Reading an antibody interface with FeoC

The starting design is an antibody Fv that sits against a helix and the adjoining loop and strand of its target, a bacterial HTH-type transcriptional regulator containing a FeoC domain. Every structure and outcome here is a computed prediction, untested by experiment.

Target sequence: MILTDIQVYLEKCGKISLAELALHFQMDANAMRPLLKRLIHKGRIRLMTGEKCTNCCNCASEMIEFYEWVGLSHS

Starting design: VH: EVQLVESGGGLVQPGGSLRLSCAASGFTFSNYAMNWVRQAPGKGLEWVSWISKDSSTIYYADSVKGRFTISRDNAKNSLSLQMNSLRDEDTAVYYCARQAQPPNTGAMDVWGQGTTVTVSS VL: DIQMTQSPSSVSASVGDRVTITCRASQGISSDVAWYQQKPGKAPKFLIYAASNLASGVPSRFSGSGSGTDFTLTISSLQPEDFATYYCLQDYDPHETFGGGTKVEIK

Modelled complex:
Amino acid sequence: MILTDIQVYLEKCGKISLAELALHFQMDANAMRPLLKRLIHKGRIRLMTGEKCTNCCNCASEMIEFYEWVGLSHS
Amino acid sequence: EVQLVESGGGLVQPGGSLRLSCAASGFTFSNYAMNWVRQAPGKGLEWVSWISKDSSTIYYADSVKGRFTISRDNAKNSLSLQMNSLRDEDTAVYYCARQAQPPNTGAMDVWGQGTTVTVSS
Amino acid sequence: DIQMTQSPSSVSASVGDRVTITCRASQGISSDVAWYQQKPGKAPKFLIYAASNLASGVPSRFSGSGSGTDFTLTISSLQPEDFATYYCLQDYDPHETFGGGTKVEIK
Repeated sequence: MILTDIQVYLEKCGKISLAELALHFQMDANAMRPLLKRLIHKGRIRLMTGEKCTNCCNCASEMIEFYEWVGLSHS
Repeated sequence: EVQLVESGGGLVQPGGSLRLSCAASGFTFSNYAMNWVRQAPGKGLEWVSWISKDSSTIYYADSVKGRFTISRDNAKNSLSLQMNSLRDEDTAVYYCARQAQPPNTGAMDVWGQGTTVTVSS
Repeated sequence: DIQMTQSPSSVSASVGDRVTITCRASQGISSDVAWYQQKPGKAPKFLIYAASNLASGVPSRFSGSGSGTDFTLTISSLQPEDFATYYCLQDYDPHETFGGGTKVEIK
């Protein structure tokens, strides 16, 4: 189940960008956002904004969407 | 015992502002996401806003977006709703409600008794 | 937003009757439905979560079922204290929505 797979991967990473999540799951970022919103609402992850692309001459992004695991930890 | 007590309701003119408060007791407030839900006289329930336990994410119903601001102070065990640009259709009883913690539920398990907001000229 | 269409809007029944209330979602929402009971002048009372799980302290005459788009709340044997308005809630999407309510009247 894709939502379960995303949750497990986020728990392992601890913190990961939307771009990296989309690449890993081979999904469109806009298709991922509704799934991530459900995980946020259920208290599994939180959205962190304010990370900016640094050391990137071609980066036009003002904000990088990061997600952090905040649910019950397996460890 | 778990309790939520709303306050700050009253009579206000259209275009006016009002700030609602919700005092939480009997549980660890900072572990729970919180909601505001309203009910117009003789009408059904309408979800208004949701705030995550650490305030990192906030959602609003389209009918209030841009006019209402939800906030919380975990040190004071309080939830707030700042209501600006009030309209006649905002007249309702306003409830604060705690999100349940069973895994995989967004339902609200504890409700306050409500505070009444009346918007009338 | 996900629309929750609740029916009937009201029902009259006798003590001991089986009462069935339905909600239909405008899209698939898995089992992400809660049910509430509200008596006049009171806050809603939490009855059921995840379509079929009874909340703590709720009498066993209440039950819920359904998945996908169609959900039911059943009171197997209506009691006088079950006079109330009942609401479904979808909690699939963070923009949660309630059904329009069903008023249950005895007689």

Numbering runs sequentially along each chain, and binder residues are labelled heavy or light. Heavy W50 and T57 rest against target I40. Target H41 lies among heavy W50, light P94 and light E96, with hydrogen bonds to light E96 and, through its backbone, to heavy Q99. Light Y92 lies against target R38 and hydrogen-bonds to it, while salt bridges join light D32 to target K42 and heavy D54 to target R46. Each variant is made from the best design so far, the incumbent, and compared with it.

What happens with heavy S56T in CDR-H2 and light Y92R in CDR-L3? The modelled interaction gets weaker, and the starting design stays. The variant has no reliable pose, so its contacts are unknown. Replacing the tyrosine beside target R38 with another positive charge could cause repulsion, though the threonine near target R46 and L47 may also contribute.

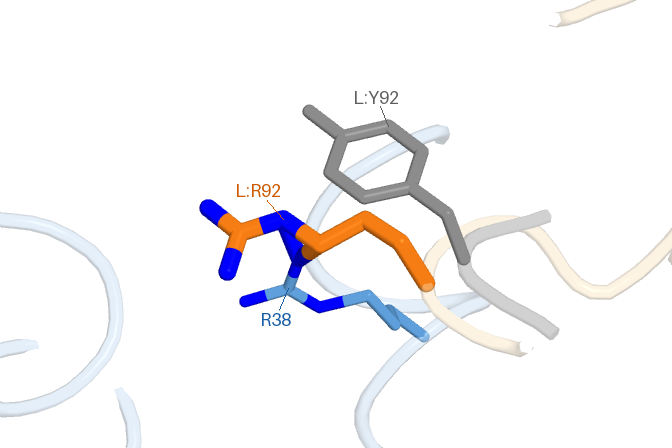
Light Y92R beside target R38, with the old side chain gray, the new one orange and target residues blue. The close-ups each come from a single predicted structure, whose polar contacts are dashed; the text follows the consensus of the predictions, so the two can differ.

How do heavy T57M in CDR-H2 and heavy G106H in CDR-H3 fare? They bring a predicted loss. In the incumbent, the threonine meets target I40 and the glycine grazes target H41 and K42. The variant cannot be placed with confidence, perhaps because the longer side chains crowd the helix.

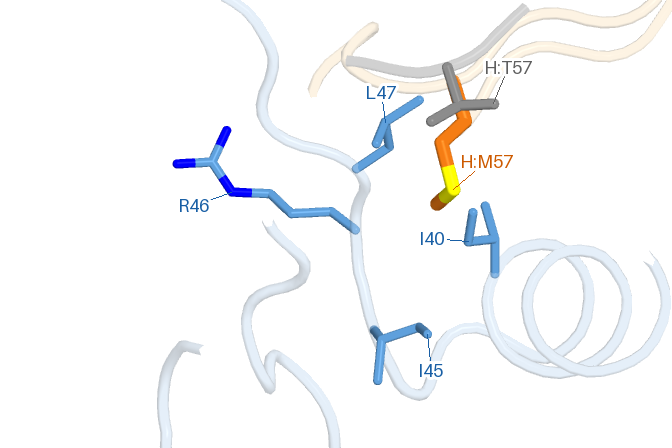
Heavy T57M, overlaid on the incumbent's pose, with target I40, I45, R46 and L47.

What about heavy T57S and G106A at the same positions? The predicted gain is large, and this variant becomes the incumbent. Alanine settles against target H41, which glycine only grazed, while serine keeps just a faint touch on target I40 and L47. An added methyl group may fill a small gap, but the two edits' effects cannot be separated.

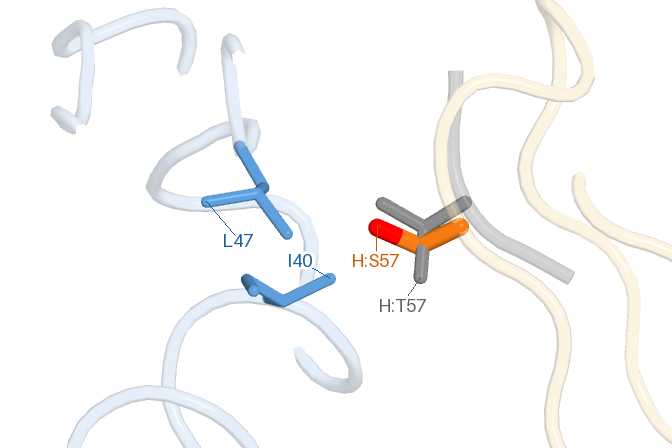
Heavy T57S with target I40 and L47.

What follows from heavy W50A in CDR-H2 with light Y92E? This is a much poorer predicted binder, with no dependable pose. Alanine cannot cover target I40 and H41 as tryptophan does. Glutamate complements the charge of target R38, but any attraction apparently fails to make up for losing both aromatic side chains.

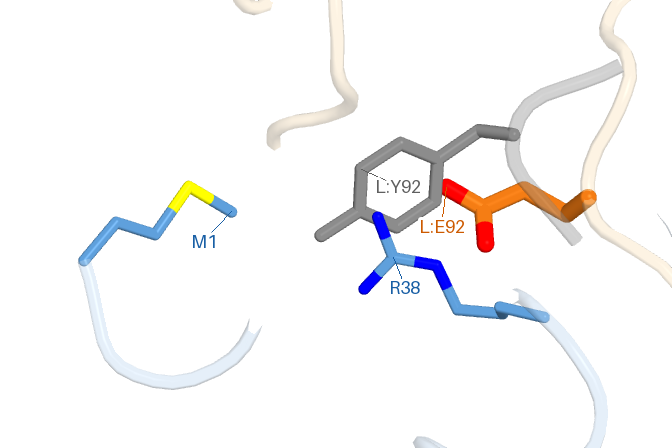
Light Y92E, overlaid on the incumbent's pose, with target M1 and R38.

How does the design respond to light D32S in CDR-L1 and light Y92N? The modelled interaction gets far weaker, and its geometry becomes uncertain. Serine lacks the charge that pairs with target K42, and asparagine lacks the ring that lies against target R38, so the light chain probably loses much of its hold on the helix.

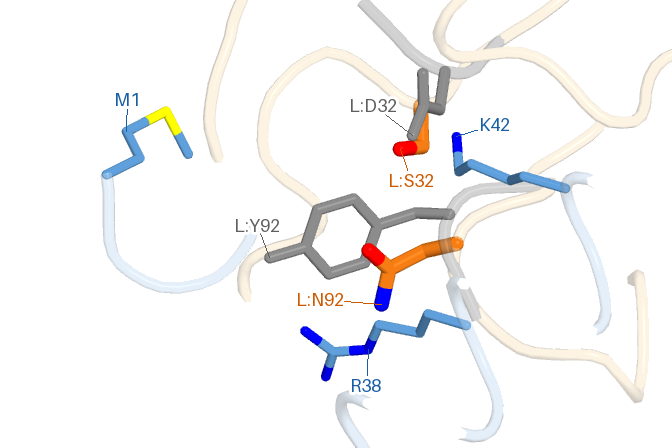
Light Y92N and D32S with target M1, R38 and K42.

What do heavy W50L and S56T do together? They cause a large predicted loss and leave no trustworthy pose. Leucine is hydrophobic, but may be a poor substitute for the broad, flat ring against target I40 and H41. The threonine, which replaces a serine at the edge of the interface, could share the blame.

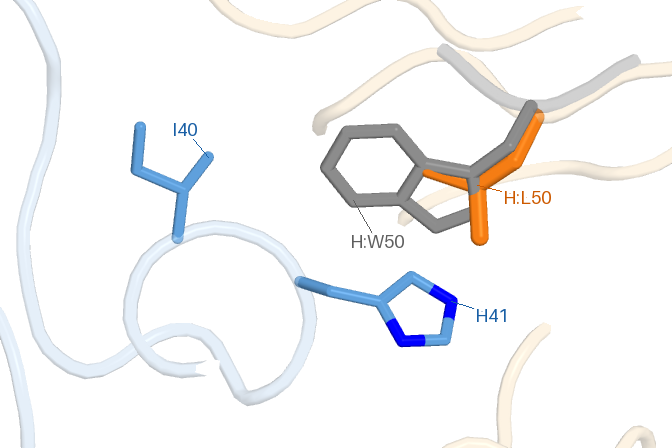
Heavy W50L, overlaid on the incumbent's pose, with target I40 and H41.

Where do heavy T105D in CDR-H3 and light D32N lead? The variant is expected to be a much weaker binder. It neutralizes the salt-bridge partner of target K42 and puts an acid where threonine only brushes that lysine. The placement is unreliable, but one reading is that the position of the negative charge matters.

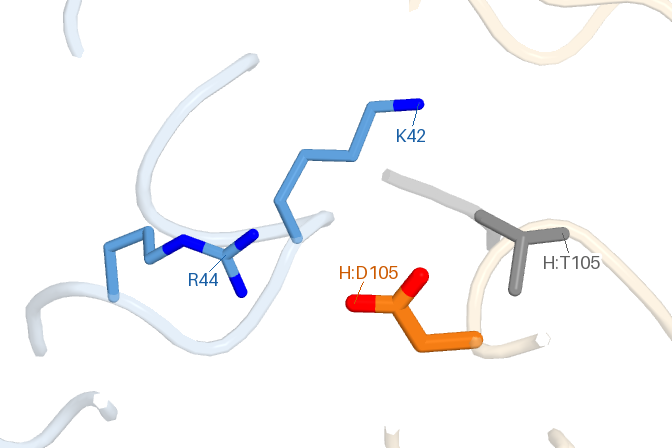
Heavy T105D, overlaid on the incumbent's pose, with target K42 and R44.

What comes of heavy S56E and Y59F, both in CDR-H2? The result is a better predicted binder, and both edits carry forward. The contacts do not explain why: heavy position 56 still skims target R46 and L47, and the ring at heavy 59 still leans on target K37. Longer-range attraction between the glutamate and this basic surface is one possibility.

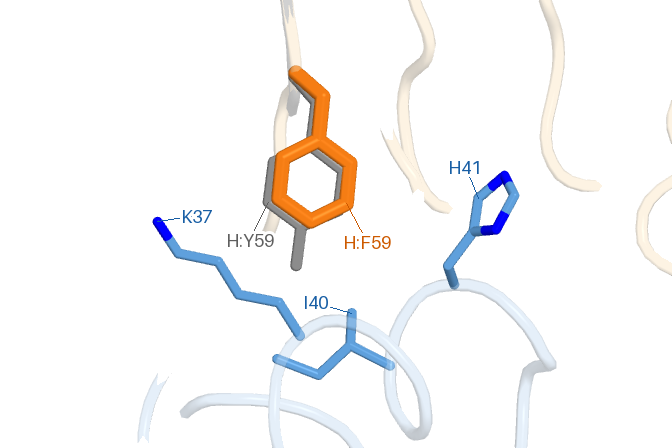
Heavy Y59F with target K37, I40 and H41.

How do heavy D54F in CDR-H2 and heavy P103Q in CDR-H3 compare with the incumbent? The modelled interaction gets stronger, and the variant takes over. Where proline hardly reached target R44, glutamine rests against target R44 and G71, hydrogen-bonds to the backbones of target G43 and L72, and bonds to R44 through its own backbone. Its amide is well suited to exposed peptide groups in loops.

Heavy E56 also closes on target R46, and heavy A106 on target K42. These gains seem to outweigh the loss of salt bridges from heavy D54 to target R46 and from light D91 to target K42. The phenylalanine finds no steady partner, though an indirect contribution remains possible.

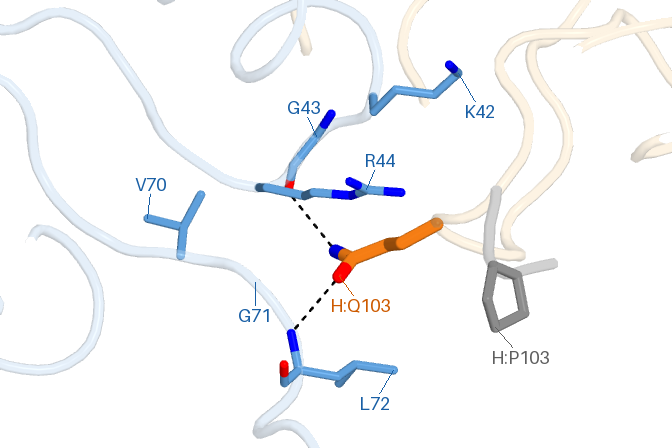
Heavy P103Q with target K42, G43, R44, V70, G71 and L72.

What is the effect of heavy N104Y and A106Q in CDR-H3? It is a predicted loss. Heavy Q106 keeps alanine's contacts and adds a hydrogen bond to target K42, but the tyrosine gives up asparagine's faint touch on target K42 and R44. Heavy Q103 also loses its hydrogen bonds to target G43, R44 and L72, suggesting that bulkier neighbours shift the loop.

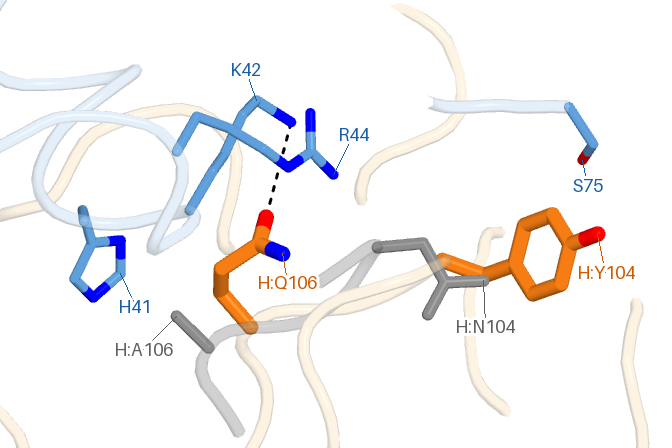
Heavy A106Q and N104Y with target H41, K42, R44 and S75.

And if that loop takes heavy N104E and T105E? The variant is a poorer predicted binder. Heavy E105 forms salt bridges with target K42 and R44, and light D91 regains its bridge to K42. Yet heavy E104 has no lasting contact, and the hydrogen bonds of heavy Q103 vanish again. Here the added charge pairs appear to be worth less than the loop's existing fit.

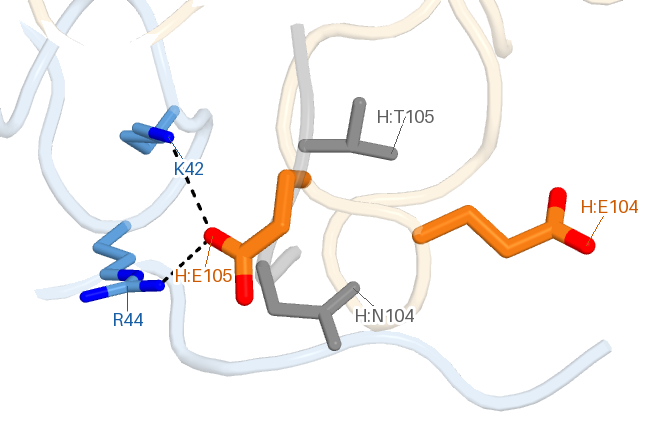
Heavy T105E and N104E with target K42 and R44.

How does heavy W50I with light Y92V turn out? The modelled interaction weakens sharply, and no convincing pose emerges. Both replacements are hydrophobic but compact and branched. They probably cannot match the aromatic surfaces against target I40, H41 and R38, and valine's side chain cannot hydrogen-bond to the arginine.

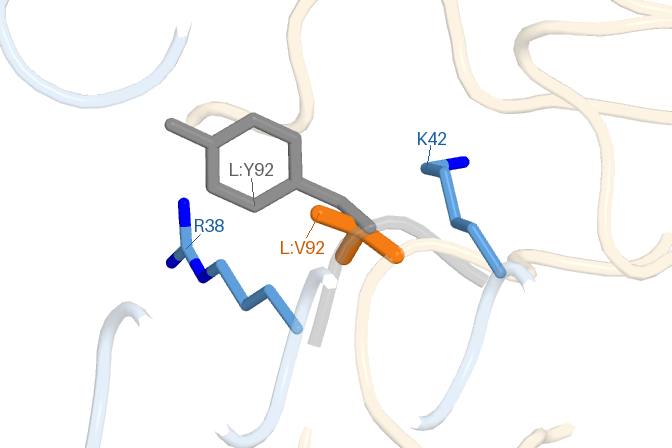
Light Y92V with target R38 and K42.

What results from heavy Q99L in CDR-H3 and light D32E? A much weaker binder is expected. The glutamate keeps the salt bridge to target K42 and adds one to target R38, while leucine loses the hydrogen bond to the backbone of target H41 and scarcely reaches it. That lost bond is a plausible cause, although the longer acid may carry a cost too.

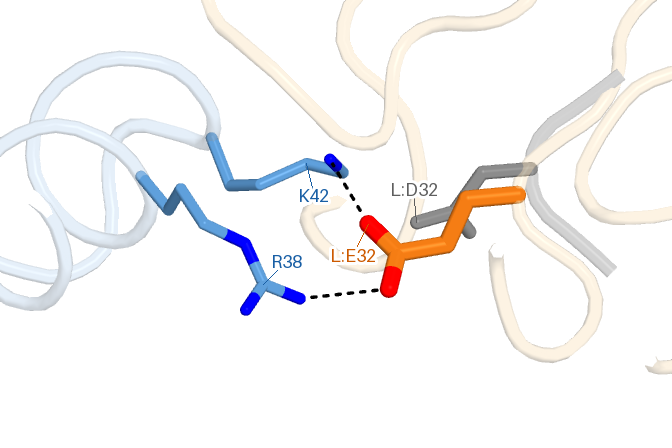
Light D32E with target R38 and K42.

What if heavy F59Y and Q103P restore the starting residues at those positions? The modelled interaction gets weaker. Tyrosine keeps target K37 but lacks the contact with target H41 that phenylalanine makes in the incumbent. Proline, unable to donate hydrogen bonds, gives up the glutamine's network and merely brushes target S75. Heavy A106 slips off target K42, and the returning bridge from light D91 to K42 apparently does not compensate.

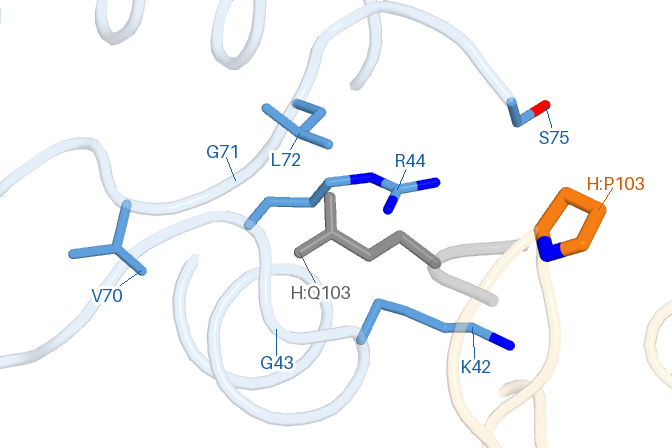
Heavy Q103P with target K42, G43, R44, V70, G71, L72 and S75.

What if heavy F59Y is paired with heavy E56S? The predicted loss is large. The ring again loses target H41, and serine only skims target R46 and L47, whereas glutamate rests on R46. Since this and the previous variant share heavy F59Y, the steeper drop suggests that heavy E56 matters more than its modest contact implies.

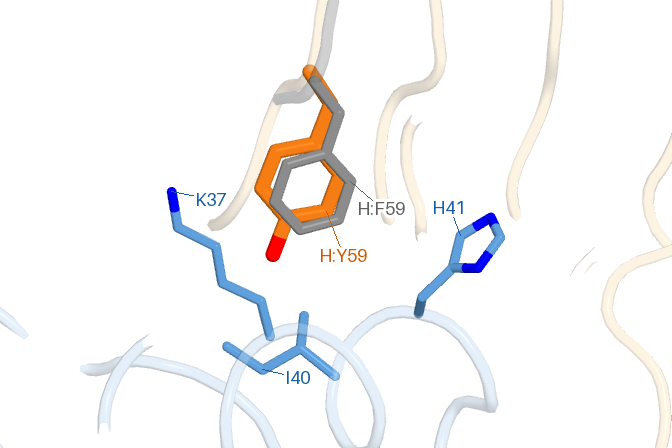
Heavy F59Y with target K37, I40 and H41.

How do heavy Q103N and light E96Y, in CDR-L3, perform? They make a poorer predicted binder, so the incumbent stays. The tyrosine touches and hydrogen-bonds to target H41, as the glutamate does. Asparagine retains only its backbone's bond to target R44, and heavy A106 loses target K42. The shorter amide probably cannot reach target G43 and L72, though removing the light chain's charge may also count.

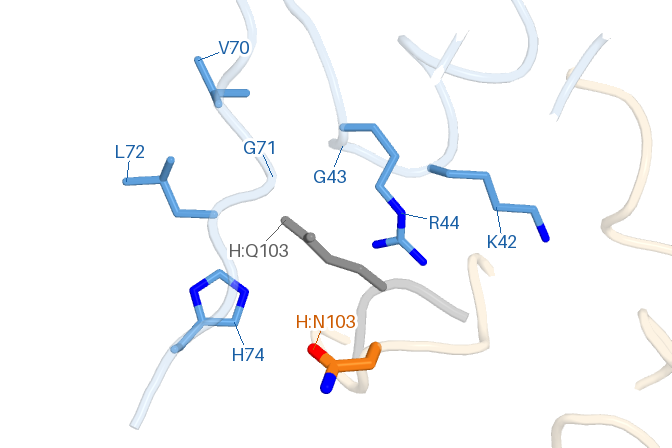
Heavy Q103N with target K42, G43, R44, V70, G71, L72 and H74.

The best design overall carries heavy D54F, S56E, T57S, Y59F, P103Q and G106A, with the light chain unchanged. Its interface is confidently modelled, and it is a far better predicted binder than the start.

Final design: VH: EVQLVESGGGLVQPGGSLRLSCAASGFTFSNYAMNWVRQAPGKGLEWVSWISKFSESIFYADSVKGRFTISRDNAKNSLSLQMNSLRDEDTAVYYCARQAQPQNTAAMDVWGQGTTVTVSS VL: DIQMTQSPSSVSASVGDRVTITCRASQGISSDVAWYQQKPGKAPKFLIYAASNLASGVPSRFSGSGSGTDFTLTISSLQPEDFATYYCLQDYDPHETFGGGTKVEIK

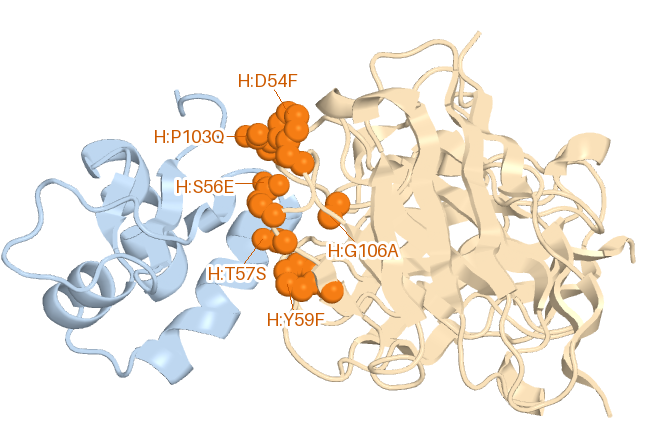
The final complex, with the target pale blue, the binder pale orange and side chains that differ from the start as orange spheres.

Along the target's helix, the predictions favor aromatic side chains: heavy W50 on target I40 and H41, heavy F59 on target K37 and H41, and light Y92 on target R38. Small heavy A106, with light P94 and E96, completes the enclosure of target H41. They also favor acids at light 32 and heavy 56, facing target K42 and R46, and glutamines at heavy 99 and 103 that reach the target's backbone.

Because the edits come in pairs, these individual preferences are inferences. Taken together, the predictions argue against trading the aromatic rings for smaller or charged side chains, neutralizing those acids, shortening heavy Q103, or adding bulk or charge to CDR-H3 at the expense of its hydrogen bonds.